# Design review: a minibinder for a *Pedobacter antarcticus* peptidase domain

This site asks a binder to reconcile several kinds of chemistry: a strand edge with free backbone hydrogen-bonding groups, a neighbouring helix with exposed hydrophobic side chains, and polar and charged residues scattered around both. The target is a Peptidase S24/S26A/S26B/S26C domain-containing protein from *Pedobacter antarcticus*, and the binder has 77 residues.

Target sequence: MLYKDRITIPNKLLFEQVLGYIKQGKYVTIPVKGTSMLPFLKDGNRVSLKSFHVSELTKGIIVLANVKGEMILHRVVKYDSTKIYLAGDGNVAAHEVVNYDDVVAIAHTVYRGETEVKLNQRKWRYLGQIWYLIRPVRRVARKLF

Starting binder: QPDRRVEEVMEYGGHRFLVRVVQDPDNPNHLTLEVRRARRDDDERVSLLIDIETSDSPEAILEEFRRNFDRIVEAEQ

In silico complex, binder last:
């Protein structure tokens, strides 16, 4: 079923405020909602966002992107000269394809209470990519459990 | 010390929103913008929560949000 993007007033306000702050060069932190970034980001975690140069859009980073009018927080799993391919860490099949102009911000830090994780460190980018690469195995395991 | 806060009720589409900006007294550059649906018995339904690192005042952040809120409302006309 194909519907037009349905931005509720709260989602439109969130997107407009975050976009505005990023354009001003401010650092902003928003809550993670949902399960699409498990296990790396959990519901109730908080994520700090920043502006970026295009050279920072590399494999394994997590970005905030506009996907058909929805604000999505997903991992860059590959890219070419025109497109960026995103996937939620908790997804075993789906991905999103966006233009470079659709990327709004880079997620650089997640907070779990007093604990900080720097998401752009090589360790975390590689673990994220490994997690993506084993999606066929994860997909089979999900069906069994 | 109690957090410094400013707040305002804003209306859209027959719904009331409580908009609050709270400044951390121990870290004055840390502001939290919170928007809730203004309901009699359910103030745990946060519609929007953003932490901002800024030297802007809570009043400035609230005013900026009001302008964006009004612009979104006008665009829905």
């Amino acid at each position: 079923m194909l519907y037009k993007d349905r931005i509720t007033i709260p989602n439109k306000l969130l997107f407009e405020q975050v976009l505005g702050y990023i354009k001003q060069g401010k650092y902003v932190t928003i809550p993670v909602k949902g399960t699409s970034m498990l296990p790396f980001l959990k519901d109730g975690n908080r994520v700090s966002l920043k502006s970026f140069h295009v050279s920072e859009l590399t494999k394994g980073i997590i970005v905030l992107a506009n996907v058909k009018g929805e604000m999505i927080l997903h991992r860059v799993v590959k890219y070419d000269s025109t497109k960026i391919y995103l996937a939620g860490d908790g997804n075993v099949a789906a991905h999103e394809v966006v233009n470079y102009d659709d990327v709004v911000a880079i997620a650089h830090t997640v907070y779990r209470g007093e604990t900080e994780v720097k998401l752009n460190q090589r360790k975390w980018r590689y673990l994220g990519q490994i997690w993506y690469l084993i999606r066929p195995v994860r997909r089979v395991a999900r069906k069994l459990f | 010390q109690p957090d410094r806060r400013v707040e305002e009720v804003m209306e859209y589409g027959g719904h009331r929103f409580l908009v609050r900006v709270v400044q951390d007294p121990d870290n004055p550059n840390h502001l939290t913008l919170e928007v809730r649906r203004a309901r009699r018995d359910d103030d745990e339904r946060v519609s929007l929560l953003i932490d901002i690192e800024t030297s802007d005042s809570p009043e400035a952040i609230l005013e900026e949000f009001r302008r964006n809120f009004d612009r979104i409302v006008e665009a829905e006309q």

All structures here are computed, and every verdict on binding is a prediction from the modelled interface, not a measurement.

The starting binder lays its fourth strand along target Tyr27 and Thr29 and sets its helix against the target's helix. Each mutant is made from the best design so far, the incumbent, and compared with it. Target residues are always marked as such; all others belong to the binder.

## The fourth strand and the polar rim

The first mutant has asparagine in place of Asp56, a loop residue that forms a salt bridge with target Lys26. The edit appears to impair predicted binding severely. The complex cannot be modelled with confidence, so there are no new contacts to read. Asparagine keeps roughly the shape of aspartate without its charge, which suggests that the charge matters here.

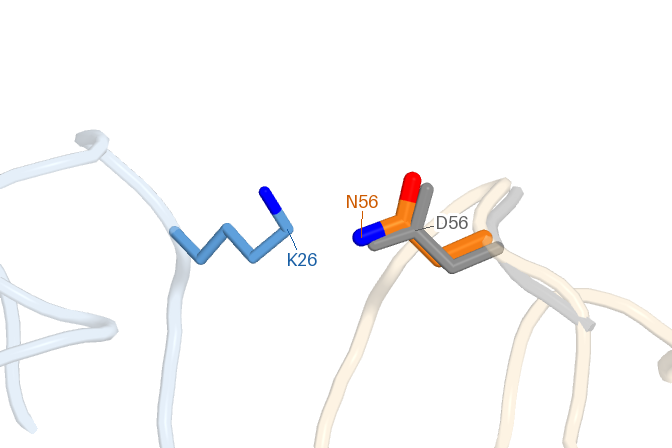
Asparagine in place of Asp56 beside target Lys26, with the old side chain gray, the new one orange and the target blue. In every panel, a dashed line is a polar contact in that particular model; some don't hold up in repeat predictions, and the text doesn't count them.

Next comes methionine in place of Ile52, which rests against target Tyr21, Lys26 and Val28 from the fourth strand. As far as binding goes, the edit is predicted to be detrimental. Methionine keeps only target Tyr21, and Ile50 loses target Ile30, although Phe17 gains target Pro10. A compact, beta-branched isoleucine probably supports the strand and fills this space better than a flexible chain.

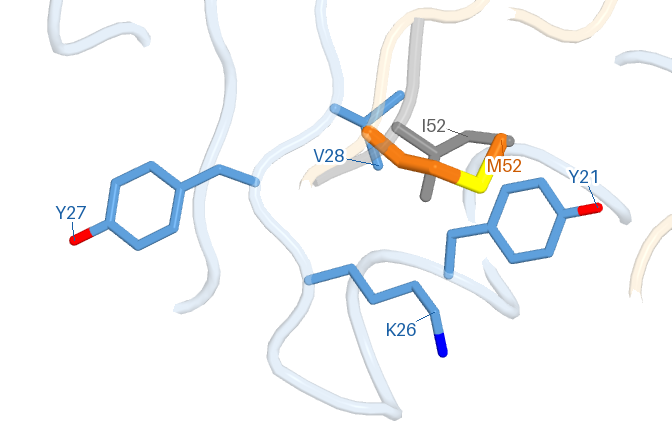
Methionine in place of Ile52, with target Tyr21, Lys26, Tyr27 and Val28.

On the helix, histidine goes in place of Glu64, which hydrogen-bonds to target Gln24. The computed binding outlook is strongly negative. No reliable arrangement of the two chains emerges, leaving the cause uncertain. Histidine is shorter and usually uncharged, and may be unable to reproduce the bond that glutamate accepts from the amide.

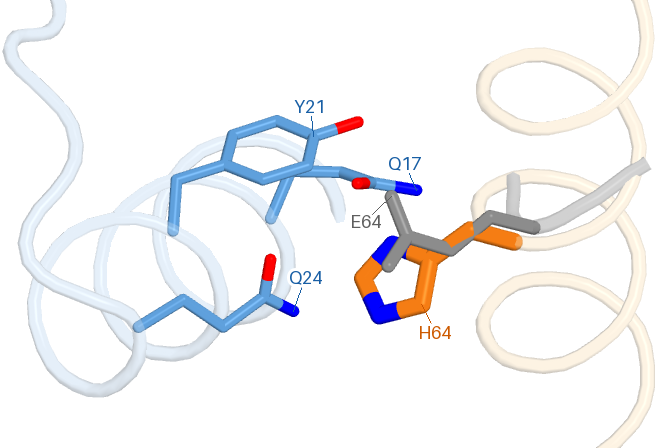
Histidine in place of Glu64, with target Gln17, Tyr21 and Gln24.

## The hydrophobic face

This mutant combines leucine in place of Tyr12, a first-strand residue with no lasting target contact, and methionine in place of Ile61, a helix residue that grazes target Tyr21. The pair leaves the binder's modelled hold looser than the incumbent's. Leu12 reaches target Ile9, Met61 settles on target Tyr21, and Thr54 hydrogen-bonds to target Lys26. However, Ile50 loses target Tyr21 and Glu64 loses its bond to target Gln24. The new contacts may displace more useful ones, though neither edit can be blamed alone.

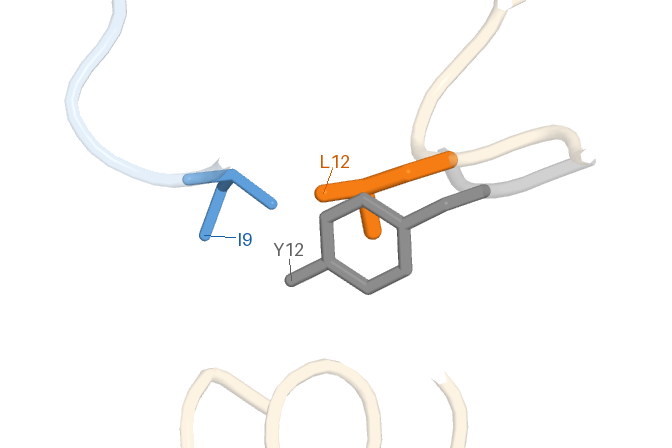
Leucine in place of Tyr12, with target Ile9.

Isoleucine in place of Val46, a loop residue without a steady partner, comes with leucine in place of Phe69, which lies against target Leu13 from the helix. In the model, these edits appear to impair binding. Ile46 stays unengaged and Leu69 still meets target Leu13. Leu49 gains packing and a backbone hydrogen bond with target Arg46, and Ile61 meets target Tyr21, but Ile50 loses that tyrosine and both Ile50 and Ile52 leave target Val28. The pair seems to redistribute packing at the expense of the strand's centre.

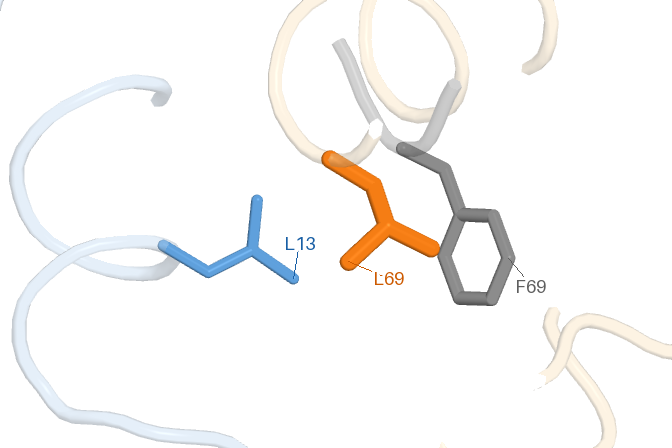
Leucine in place of Phe69, with target Leu13.

Tyrosine goes in place of Ile50, a fourth-strand residue nestled among target Leu14, Tyr21, Val28 and Ile30. For binding, the edit is expected to be detrimental. Tyrosine keeps all those neighbours and adds packing and a hydrogen bond with target Gln17, while Ile61 and Glu64 engage target Tyr21. The contacts do not explain the loss; one possibility is the cost of accommodating a polar hydroxyl in a largely hydrophobic patch.

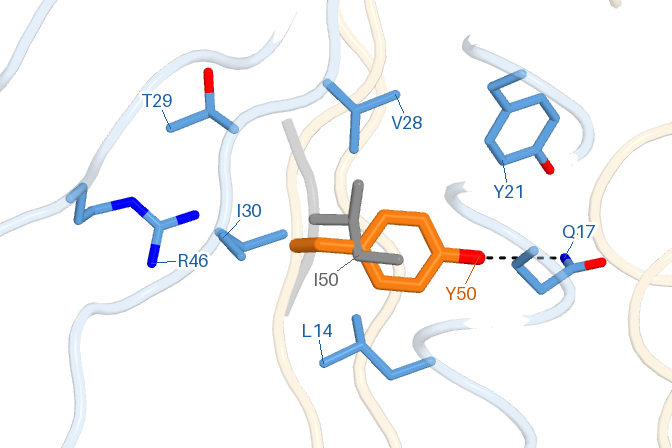
Tyrosine in place of Ile50, with target residues including Leu14, Gln17, Tyr21, Val28 and Ile30.

## The strand pairing and the adjoining helix

The next edit is methionine in place of Glu53, whose backbone hydrogen-bonds to that of target Tyr27. The predicted outlook for binding is negative. The backbone bond survives, but neighbouring Ile52 loses target Val28. The side chain may therefore influence how the strand sits even where the main chain makes the bond.

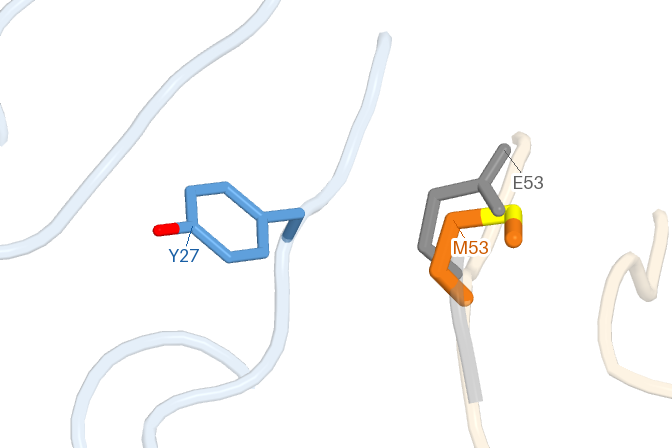
Methionine in place of Glu53, with target Tyr27.

Threonine goes in place of Asn68, a helix residue that touches and hydrogen-bonds to target Gln17. This leaves the predicted hold tighter, and the mutant replaces the starting design as the incumbent. Threonine makes the same kinds of contact with target Gln17, so these do not account for the gain. Its less flexible side chain may supply the bond at lower cost, with a methyl group available for packing.

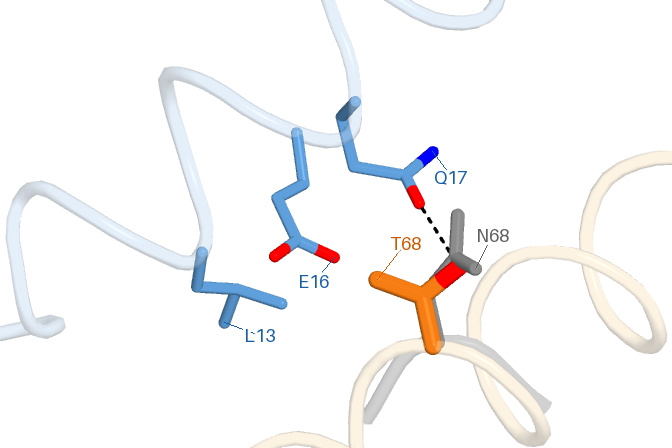
Threonine in place of Asn68, with target Leu13, Glu16 and Gln17.

Two fourth-strand edits follow: leucine in place of Ser47, which has no steady contact, and glycine in place of Asp51, which pairs its backbone with target Thr29, leans on that residue and forms a salt bridge with target Arg46. Together they appear to improve predicted binding, and both are carried forward. Leu47 now covers target Pro10. Gly51 keeps only the backbone bond, and Ile50 and Ile52 lose target Val28. The new hydrophobic contact plausibly outweighs these losses, but the two edits' contributions cannot be separated.

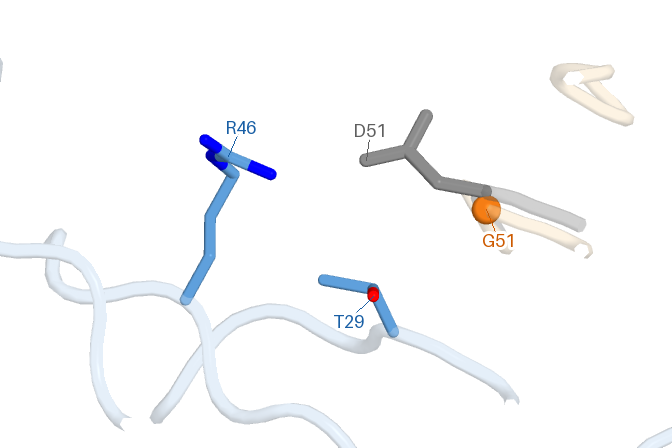
Glycine in place of Asp51, with target Thr29 and Arg46.

## The third and fourth strands

Asparagine goes in place of His30, a third-strand residue that makes no sustained contact with the target. As far as modelled binding goes, the edit is neutral, and the incumbent stands. Asparagine finds no partner either, which probably explains the indifference.

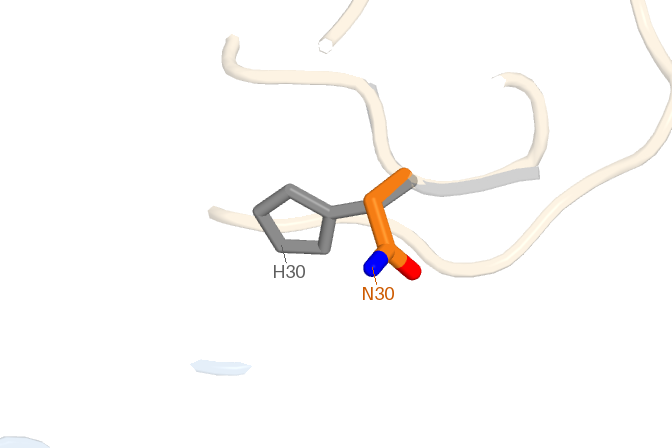
Asparagine in place of His30, with no target residue near enough to draw.

This mutant has threonine in place of Ile50, now against target Leu14, Gln17 and Tyr21, and methionine in place of Gly51, the backbone partner of target Thr29. Its computed binding outlook is unfavourable. Thr50 touches and hydrogen-bonds to target Gln17 but gives up target Leu14 and Tyr21, while Thr68 loses its own bond to that glutamine. Met51 keeps the backbone bond and adds packing with target Thr29, and Ile52 gains target Lys26. Lost hydrophobic cover at position 50 is a likely cause, although that edit is not isolated.

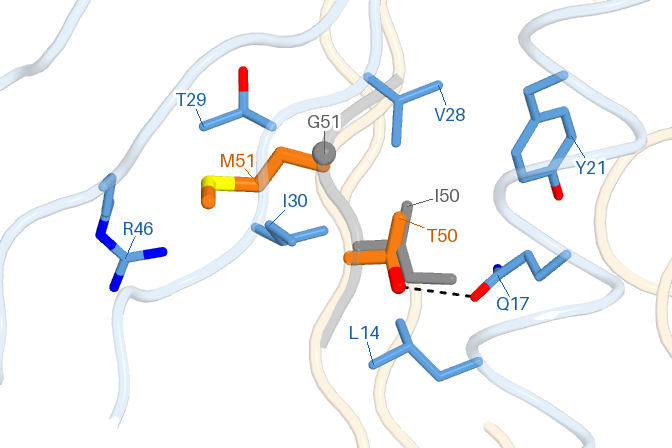
Threonine in place of Ile50 and methionine in place of Gly51, with target residues including Leu14, Gln17, Tyr21 and Thr29.

## The charged flanks

Asparagine in place of Leu47, which covers target Pro10, is paired with tryptophan in place of Asp56, the salt-bridge partner of target Lys26. The edits leave the expected hold far looser than the incumbent's. Asn47 has no stable contact, and Trp56 lies against target Gln24 and Lys26 without a charge to offer. Ile61 and Glu64 gain contacts with target Tyr21. Either edit could be costly, but the result agrees with the earlier large penalty for removing the charge at position 56.

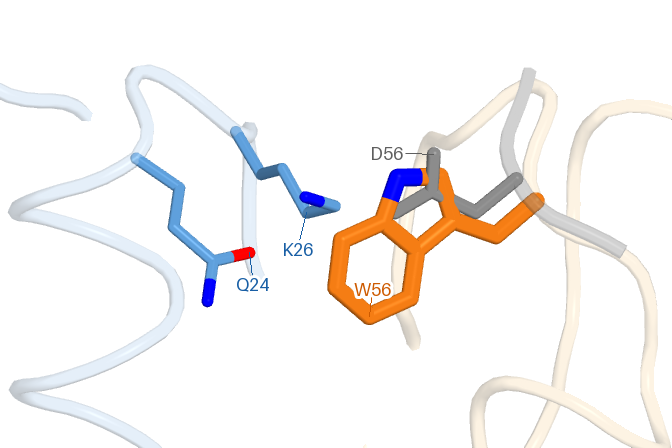
Tryptophan in place of Asp56, with target Gln24 and Lys26.

Next are leucine in place of Arg37, unengaged on the third strand, and valine in place of Ile72, which meets target Lys12, Leu13 and Glu16 from the helix. They appear to have essentially no effect on predicted binding and are not kept. Leu37 brushes target Arg6, Val72 retains target Lys12 and Leu13 but not Glu16, and Ile50 loses target Gln17. The smaller branched side chain seems to preserve the more useful part of the packing.

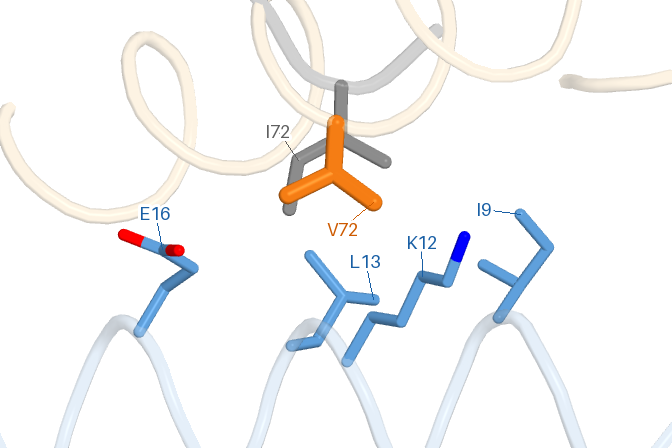
Valine in place of Ile72, with target Ile9, Lys12, Leu13 and Glu16.

Phenylalanine in place of Ile52, now resting on target Tyr21, comes with leucine in place of Arg71, a helix residue salt-bridged to target Glu16. For binding, the pair is predicted to be highly detrimental. Phe52 still meets target Tyr21, but Leu71 has no steady partner and the binder shifts on the target. Glu64 loses its bond to target Gln24, while Leu49 gains target Arg46. The bulky ring, the missing salt bridge or both could drive the shift.

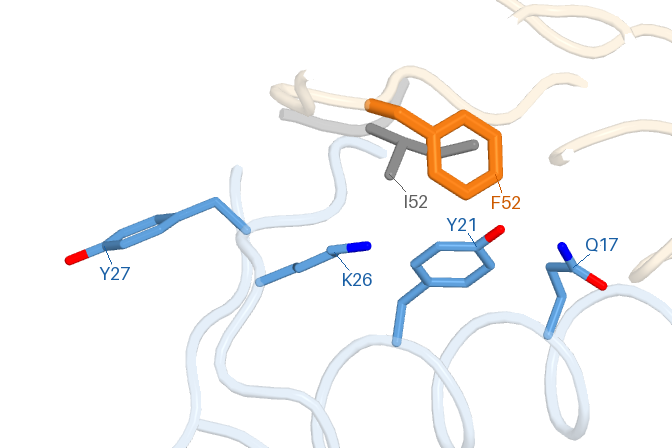
Phenylalanine in place of Ile52, with target Gln17, Tyr21, Lys26 and Tyr27.

Glutamate in place of Arg67 reverses the charge of a helix residue with no persistent target contact. The predicted binding outlook is neutral, so the incumbent stays. Glu67 is likewise unengaged, suggesting that charge matters little here without a partner across the interface.

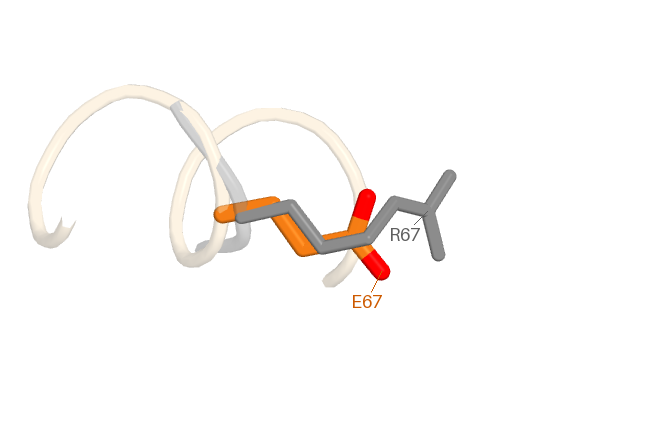
Glutamate in place of Arg67, with no target residue close enough to show.

## The sheet facing the target's prolines

This mutant carries phenylalanine in place of Leu31, a third-strand residue without steady target contact, and proline in place of Leu49, which skims target Thr29, Ile30 and Pro31 from the fourth strand. The modelled hold ends up looser than the incumbent's. Phe31 remains unengaged, while Pro49 and Leu48 meet target Pro31, Phe17 gains target Ile9 and Val35 gains target Leu14. Ile50 loses target Gln17, and Glu53 loses its packing with target Tyr27. Proline lacks an amide hydrogen and may distort the strand, though the larger residue at position 31 could also disturb the fold.

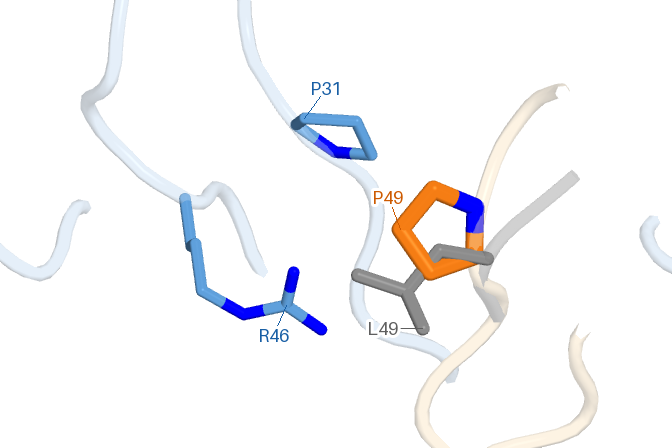
Proline in place of Leu49, with target Pro31 and Arg46.

Histidine goes in place of Tyr12, which now grazes target Leu2, and phenylalanine in place of Leu48, which lies on target Leu13 and Leu14 from the fourth strand. The edits appear to improve computed binding, and this mutant becomes the incumbent. His12 makes no steady contact, whereas Phe48 keeps both leucines and adds target Pro10. On the second strand, His15 gains target Ile9, and Phe17 gains target Ile9 and Leu13. Broader packing around the new ring is a plausible explanation, but an indirect contribution from His12 cannot be excluded.

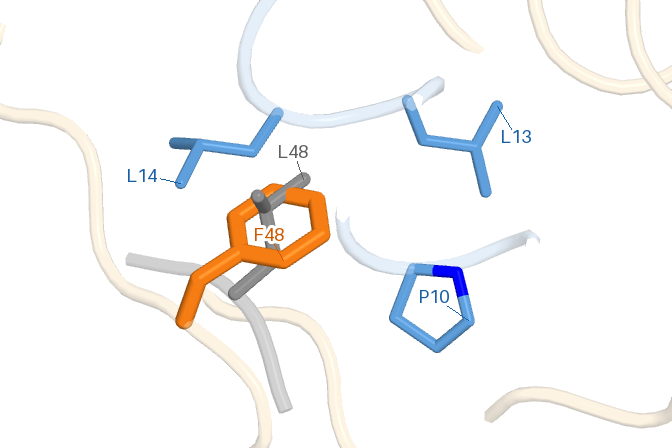
Phenylalanine in place of Leu48, with target Pro10, Leu13 and Leu14.

Tyrosine in place of Phe17 adds a hydroxyl to the ring that sits against target Ile9 and Leu13. Where binding is concerned, the edit is predicted to be detrimental. Tyr17 holds neither contact, and His15 also loses target Ile9, although Glu64 gains a hydrogen bond to target Tyr21. The hydroxyl probably suits this hydrophobic surface poorly and keeps the ring from settling on it.

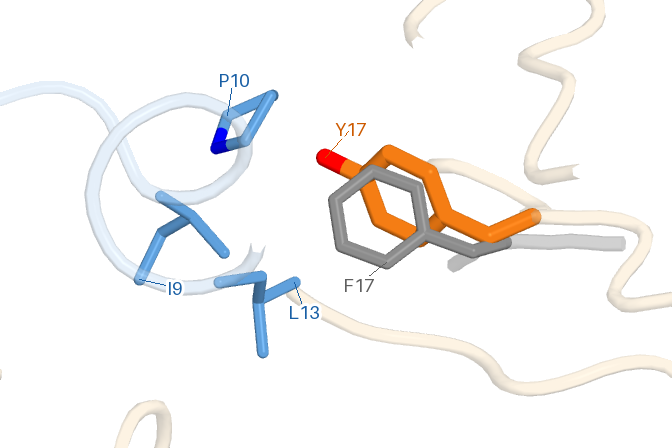
Tyrosine in place of Phe17, with target Ile9, Pro10 and Leu13.

Phenylalanine in place of Arg37, now just brushing target Pro10, accompanies glutamate in place of Leu49, in light contact with target Thr29, Ile30 and Pro31. The modelled binding outlook is neutral, and neither edit is kept. Phe37 has no lasting contact, while Glu49 rests on target Pro31 and forms a salt bridge with target Arg46. That bridge may only repay the cost of taking water away from its charges.

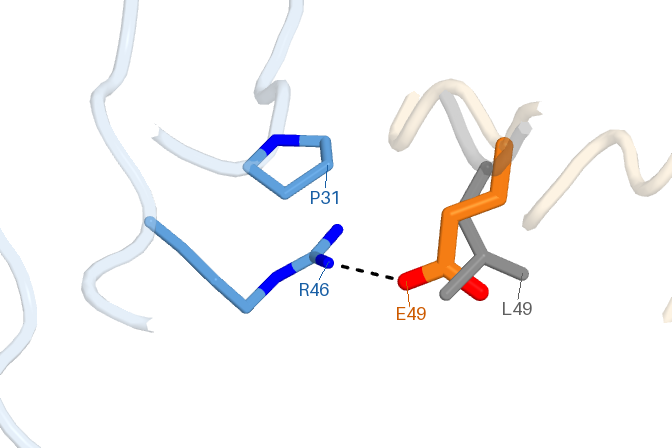
Glutamate in place of Leu49, with target Pro31 and Arg46.

## The whole interface

The best design overall has histidine in place of Tyr12, leucine in place of Ser47, phenylalanine in place of Leu48, glycine in place of Asp51 and threonine in place of Asn68. It is predicted to bind far better than the starting design, and its interface is modelled with confidence.

Final binder: QPDRRVEEVMEHGGHRFLVRVVQDPDNPNHLTLEVRRARRDDDERVLFLIGIETSDSPEAILEEFRRTFDRIVEAEQ

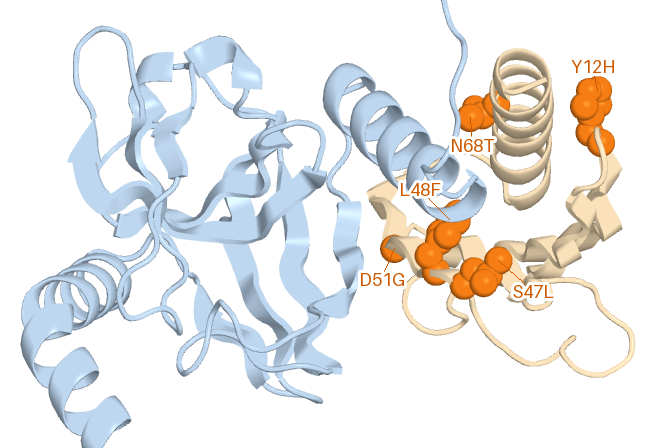
The final complex, with the target pale blue, the binder pale orange and the side chains that differ from the start as orange spheres.

The predictions favour continuous hydrophobic cover over target Ile9, Pro10, Leu13 and Leu14. Phe17, Leu47 and Phe48 supply it from the sheet, while Phe65, Phe69 and Ile72 close around target Leu13 from the helix. Isoleucine is the preferred residue among those tried at position 50, where it finally meets target Leu14, Val18 and Tyr21, and at position 52, beside target Tyr21. Positions 51 and 53 provide backbone pairing with target Thr29 and Tyr27. Glycine suffices at 51, whereas glutamate fares better than methionine at 53.

Around this core, the models favour matched polar partners: above all Asp56 for target Lys26 and Glu64 for target Gln24, along with threonine at 68 for target Gln17. Arg71 opposite target Glu16 also looks worth keeping, though the evidence comes from a paired edit. Glu76 bridges to target Lys12 but is untested. A salt bridge to target Arg46 seems dispensable, and positions 30, 37 and 67 tolerate the replacements tried.

The predictions argue against neutralising position 56, placing hydroxyl groups at 17 or 50, putting longer or bulkier side chains at 52 and, less certainly, introducing proline into the pairing strand. Added contacts alone are a poor guide, since several mutants gain them and are still predicted to bind less well.